Interviewer: One arginine stands out at this site, on a strand just ahead of two leucines. The target is a peptidase from Gammaproteobacteria: MFKGWRYVYFTALWLAVAGQAAAHDLSHDEALKLHKKGKILSSQTFIDHALERHPKARLLELELEKKHHRYIYEVELLTVHGQVRELKFDASSGELLEDEEDD

The starting minibinder has 81 residues: MSEAERRRAAARKALRMLRELEEFAERLERRGDPAYDEARRRFSRVLGETAEVVLEVPEDEELWRAFDRATDRFVAFLRSQ

Co-folded model of the target and the binder:
Amino acid sequence: MFKGWRYVYFTALWLAVAGQAAAHDLSHDEALKLHKKGKILSSQTFIDHALERHPKARLLELELEKKHHRYIYEVELLTVHGQVRELKFDASSGELLEDEEDD
Amino acid sequence: MSEAERRRAAARKALRMLRELEEFAERLERRGDPAYDEARRRFSRVLGETAEVVLEVPEDEELWRAFDRATDRFVAFLRSQ
């Protein structure tokens, strides 16, 4: 049960995130411009916050997205407990919006 | 084919992918030149795909250590930008 469900979930999640990220992802240059203008916090802030919440977790993905009027940093982690976590932060305020287990 | 055989085959494939990613990361570190977004996407694609196998074959220490090293290099890459 877990193997089949985890495999399908992982495949669908990665494909959906990758496809969605390619369509809505901001480039590194765009992220740097926004940061220099004071519109978003540095990507380091969100790497650090995600790893503080899940000590010893391993980083799988970091993406900056624009959704309507917000900039969102998305972080995926593999935790020490074998869980994939997806975290979403408001890139301007640093507020954690989502921390979901993908198990 | 048995479930154990499938798991071992998946582990071997994942290990090859991680070894290739490690070679890519070493070239990045020496040259410092590829487009950031392409490198980031390559790291994430390989790490995401191999994370599935790491979770399915937790007993493969060589695989786990290669995965762990690759994630360390990913963080280092992101921090260098």
């Amino acid at each position: 049960m877990f193997k089949g469900w985890r495999y399908v979930y992982f495949t669908a999640l990665w494909l959906a995130v990758a496809g969605q990220a390619a369509a809505h992802d901001l480039s590194h240059d765009e992220a740097l411009k926004l940061h220099k203008k004071g519109k978003i916090l540095s990507s380091q802030t969100f790497i650090d916050h995600a790893l503080e919440r899940h000590p010893k977790a391993r980083l799988l993905e970091l993406e900056l997205e624009k959704k309507h009027h917000r900039y969102i940093y998305e972080v995926e982690l593999l935790t020490v407990h074998g869980q994939v976590r997806e975290l979403k932060f408001d890139a301007s305020s640093g507020e954690l919006l989502e921390d979901e287990e993908d198990d | 084919m048995s479930e154990a055989e499938r798991r071992r085959a998946a582990a071997r494939k994942a290990l090859r992918m991680l070894r290739e990613l490690e070679e890519f990361a070493e070239r990045l570190e020496r040259r410092g030149d590829p487009a950031y977004d392409e490198a980031r996407r390559r790291f994430s694609r390989v790490l995401g795909e191999t994370a599935e196998v790491v979770l399915e074959v937790p007993e493969d220490e060589e695989l786990w250590r290669a995965f762990d090293r690759a994630t360390d290099r990913f963080v280092a890459f992101l921090r260098s930008q």

Designer: That is target R58, and the binder's third helix gathers around it, while the second lies along target L60 to L62. All the structures and effects here are predictions, untested by experiment.

Interviewer: Take binder S44H. Is it worth it?

Designer: Probably not; binding is predicted to fall sharply. The serine, in helix 2, hydrogen-bonds to the backbone of target L60 and rests against E61. With histidine, no reliable pose emerges, perhaps because the ring cannot fit so near the strand.

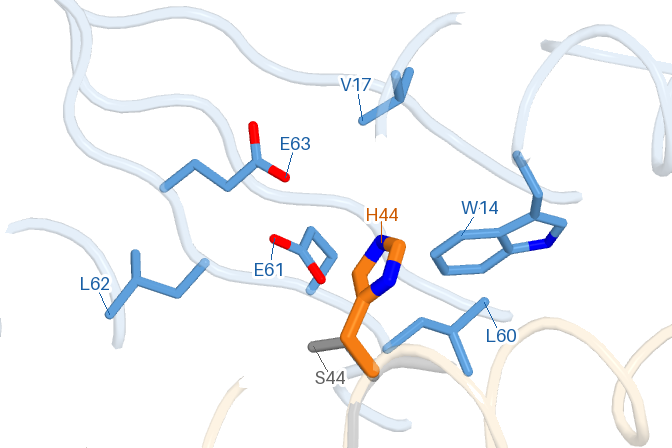
S44H on the earlier pose near target L60 and E61, with the old side chain gray, the new orange and target residues blue. Only one of the repeated predictions is pictured each time, with dashes for its possible hydrogen bonds; some don't hold up in repeat predictions, and the text doesn't count them.

Interviewer: Is binder D72E a gain or a loss?

Designer: Seemingly a large loss. The helix 3 aspartate forms a salt bridge with target R58. Glutamate finds no lasting partner, and the binder docks differently. The contacts don't explain why so small a swap does so much.

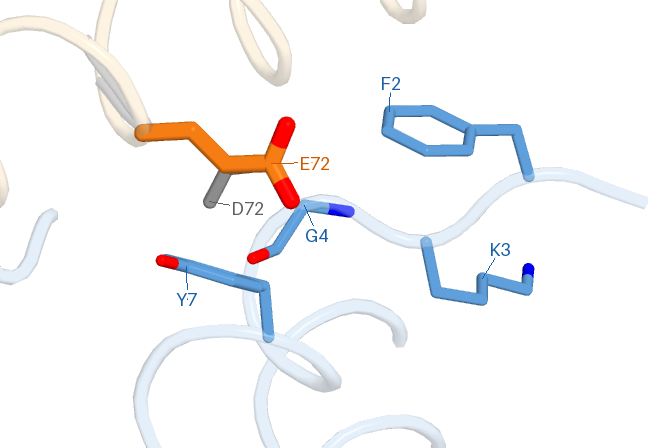
D72E near target F2, K3 and Y7, with the old binder on the new pose.

Interviewer: Binder S44H, F74M and R79S together: keep or toss?

Designer: Toss; predicted binding is far worse. In helix 3, F74 normally covers target L59 to E61, while R79 meets target Q44 and pairs with D48. This variant has no dependable pose. S44H does that alone, so the other swaps can't be judged.

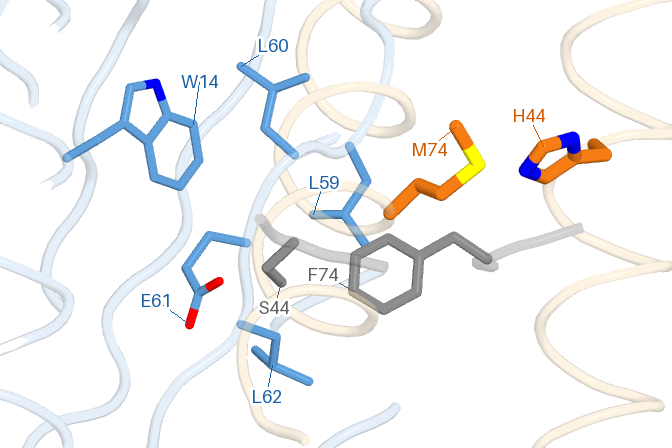
S44H and F74M on the earlier pose, near target L59 to L62.

Interviewer: Does binder R79L reduce binding?

Designer: Yes, greatly, in the prediction. Leucine cannot pair with D48 on the target's helix, and it ends up against target L59 in a different pose. The positive charge may help hold the binder in register.

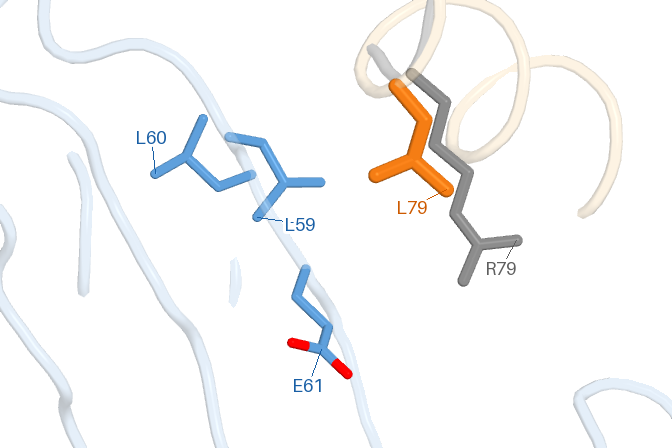
R79L near target L59 to E61, with the old binder on the new pose.

Interviewer: I need something at least as good as the incumbent, our best so far. Does binder T71S clear that bar?

Designer: Yes, it is predicted to surpass it, and becomes the incumbent. The helix 3 threonine hydrogen-bonds to target R58. Serine still leans on R58 but bonds to the backbone of target L59. Shedding the methyl may let it reach the strand, apparently outweighing the loss of binder D68's backbone bond and D72's salt bridge to R58.

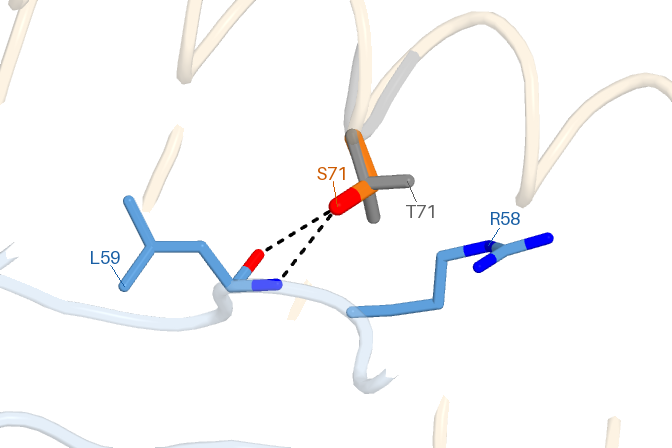
T71S beside target R58 and L59.

Interviewer: Are binder R6E, R40K and S44E worth adding?

Designer: Probably not; a drop in binding is predicted. Position 6, in helix 1, stays off the target. In helix 2, K40 keeps the arginine's bond to target L62's backbone and adds a salt bridge to E63. Binder E44 trades the target L60 backbone bond for one to L62 and approaches E63. Repulsion there is plausible, but no swap is isolated.

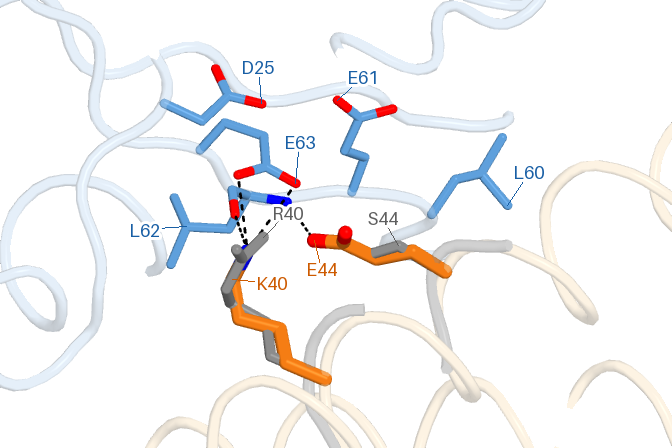
S44E and R40K near target L60 to E63.

Interviewer: Do binder L28V, G48K and E52R amount to a gain or a loss?

Designer: Seemingly a gain, so all three join T71S in the incumbent. Position 48 in helix 2 goes from no contact to salt bridges with target E61 and E76. Positions 28 and 52 have no stable contact before or after. A lysine between two acids is the likeliest explanation, though the credit belongs to the set.

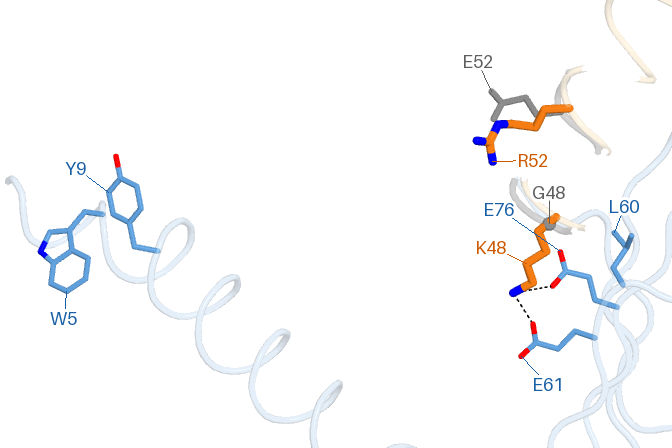
G48K and E52R near target E61 and E76.

Interviewer: Keep or toss binder S71D, L78T and R79E?

Designer: Toss; modelled binding worsens severely, with no trustworthy pose. Binder L78 normally nestles against target I47 and L62, and threonine offers less hydrophobic surface. Binder E79 would face the like charge of target D48, and D71 would put an acid against the strand. Any could contribute.

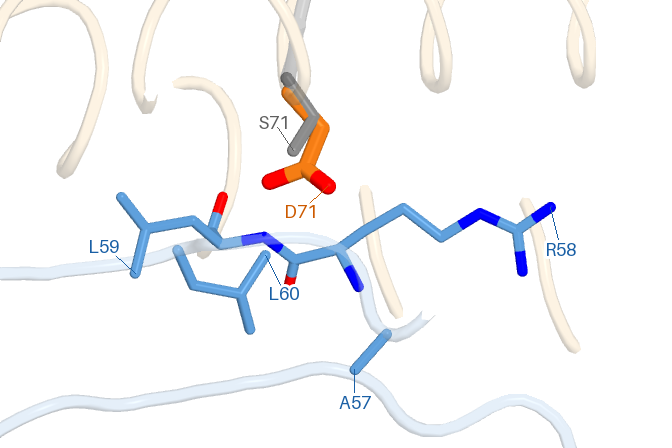
S71D on the earlier pose, near target R58 to L60.

Interviewer: Do binder A9E, L55V and Q81N reduce binding?

Designer: No, predicted binding holds, and the incumbent stays. Position 9 remains off the target. In helix 2, valine touches target L78 and G82 as leucine does. The terminal residue goes from grazing target H28 to a backbone hydrogen bond with it, for no net benefit.

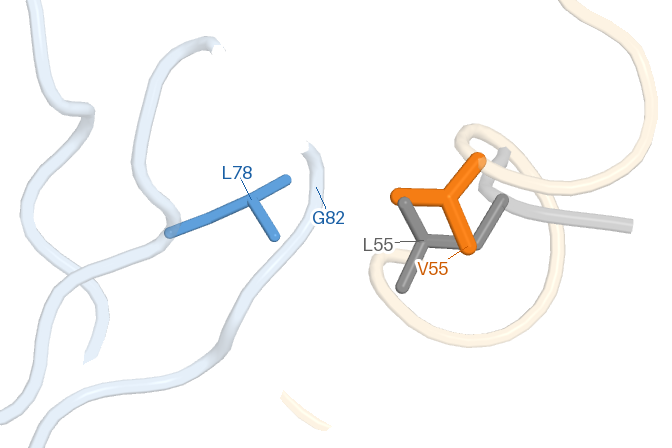
L55V beside target L78 and G82.

Interviewer: Does binder D68A at least equal the incumbent?

Designer: Yes, it is predicted to match it, without replacing it. This helix 3 position exchanges its salt bridge to target R58 for a backbone hydrogen bond. Binder W64 leaves R58, but D72 pairs with it again, so the neighbouring acid may compensate.

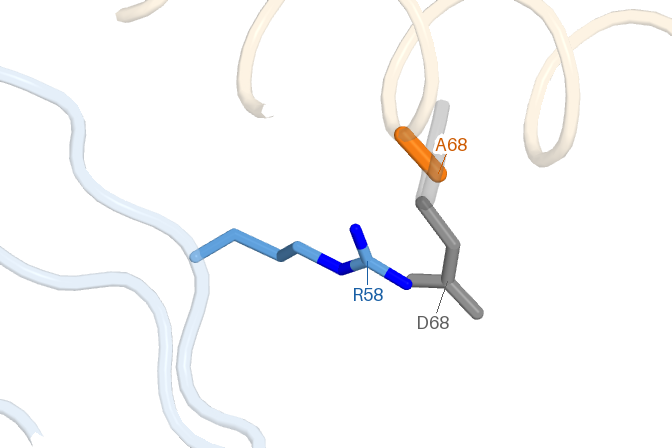
D68A beside target R58.

Interviewer: Is binder L55V worth it alone?

Designer: Not for binding; no change is expected, so leucine stays. Both side chains reach target L78 and G82, suggesting that a smaller hydrophobic group covers this patch adequately.

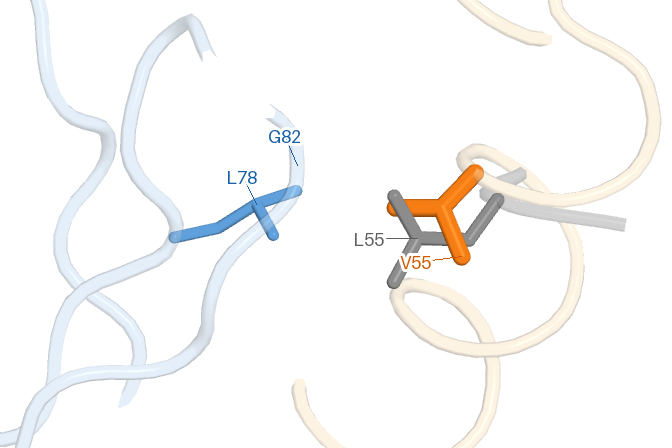
L55V alone, with target L78 and G82.

Interviewer: Would you call binder F74K a gain or a loss?

Designer: A heavy predicted loss. Lysine still lies on target L59 and L60 but loses E61, and binder S44 loses its backbone bond to target L60. A flexible, charged chain is probably a poor substitute for a broad ring over these leucines.

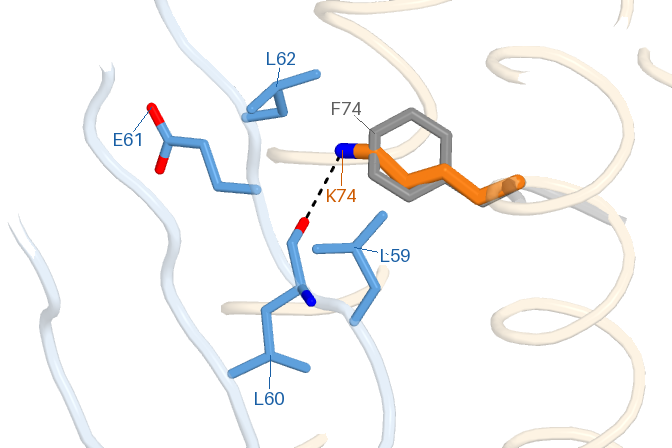
F74K near target L59 to L62, with the old binder on the new pose.

Interviewer: Binder D37N, R40K and L55F, all in helix 2: keep or toss?

Designer: Toss; computed binding worsens. N37 keeps the bond to target H28's backbone but stops packing against that residue. K40 again pairs with target E63, and F55 extends its reach to target V80 and H81. Meanwhile, binder W64 leaves target R58 and binder F67 leaves target L60. The new contacts may cost central packing, though no single swap can be blamed.

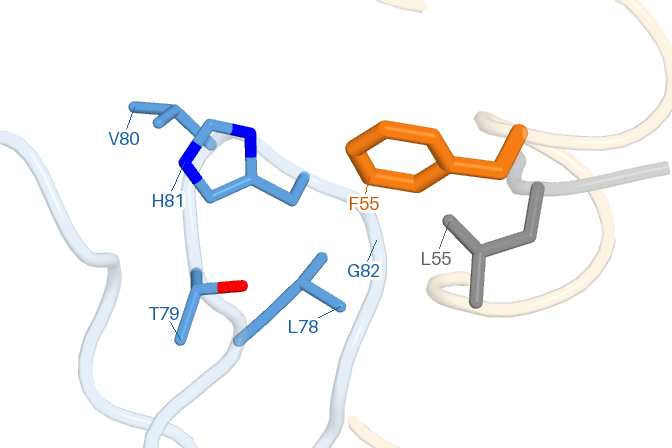
L55F near target L78, V80, H81 and G82.

Interviewer: Does binder Y36K reduce binding?

Designer: No, binding is expected to hold, and the incumbent is unchanged. Lysine rests on target H28 as the helix 2 tyrosine does, so a ring seems unnecessary. Binder L78 loses its backbone bond to target Q44 at no evident cost.

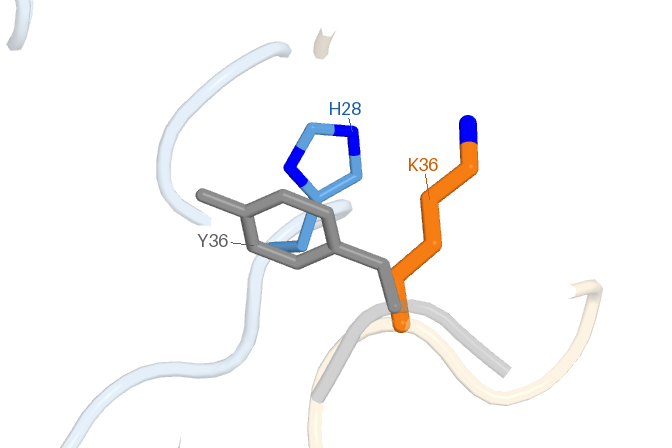
Y36K beside target H28, with the old binder on the new pose.

Interviewer: Does binder S44Y measure up to the incumbent?

Designer: No, it is predicted to fall far short. Tyrosine touches target E61 but gives up the L60 backbone bond, and binder K48 loses its salt bridge to target E61. As with histidine, bulk seems to crowd a spot suited to serine.

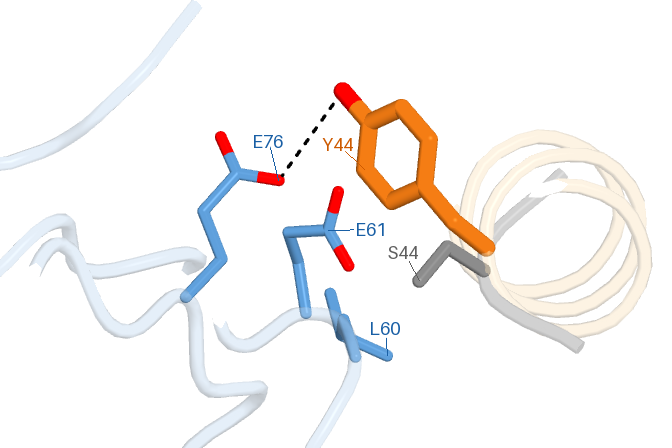
S44Y near target L60, E61 and E76.

Interviewer: Are binder A25L, D37E and F67W worth it?

Designer: Probably not; a steep fall in binding is predicted. Position 25 stays off the target, E37 keeps its contacts with target S27 and H28, and W67, in helix 3, still meets target R58, L60 and L78. Binder R40 gains a salt bridge to target E63, but binder W64 leaves target R58 and S71 loses its backbone bond. The larger ring may push helix 3 away, though the swaps aren't separated.

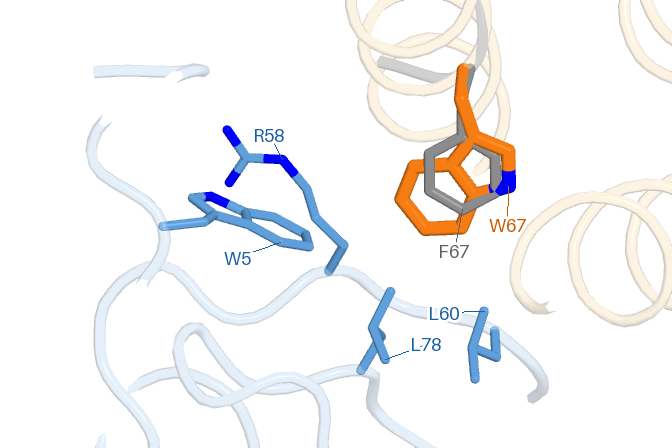
F67W near target R58, L60 and L78, with the old binder on the new pose.

Interviewer: And binder R79K, gain or loss?

Designer: Seemingly neither; a wash, so arginine stays. Lysine preserves the contact with target Q44 and the salt bridge to D48, and also touches I47, while binder L78's backbone bond to Q44 goes. Set beside the leucine variant, this suggests the charge is what matters.

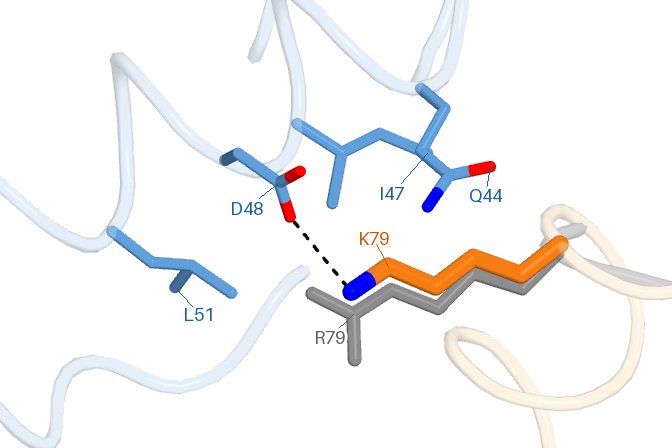
R79K near target Q44, I47 and D48.

Interviewer: Which design comes out best?

Designer: The one carrying L28V, G48K, E52R and T71S, with a confidently modelled interface and far better predicted binding than the start: MSEAERRRAAARKALRMLRELEEFAERVERRGDPAYDEARRRFSRVLKETARVVLEVPEDEELWRAFDRASDRFVAFLRSQ

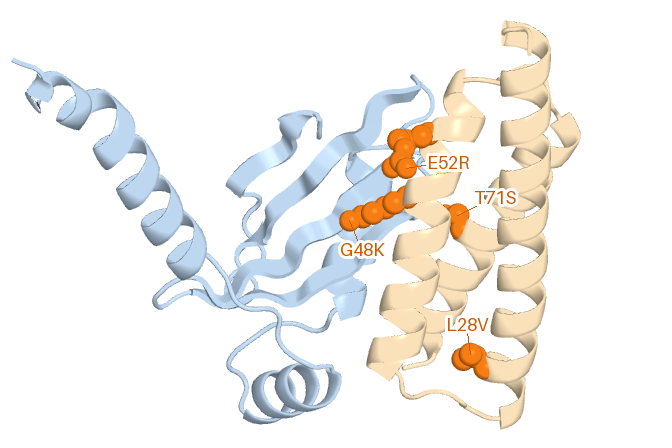
The final complex, target pale blue and binder pale orange, with changed side chains as orange spheres.

Interviewer: So what does this target want?

Designer: The predictions favor serines at binder 44 and 71, bonding to the backbone of target L60 and L59, with phenylalanines at binder 67 and 74 covering the strand's leucines. Binder L78 supplies hydrophobic contact with target I47 and L62. They also favor a positive residue at binder 79 for target D48, probably lysine at binder 48 for target E61 and E76, and perhaps an aspartate within reach of target R58.

Binder positions 36, 55 and 68 tolerate the single swaps tried. The predictions argue against bulk at 44, glutamate at 72, lysine at 74 and losing the charge at 79, and they give little reward for extra contacts when the grip on the central strand loosens.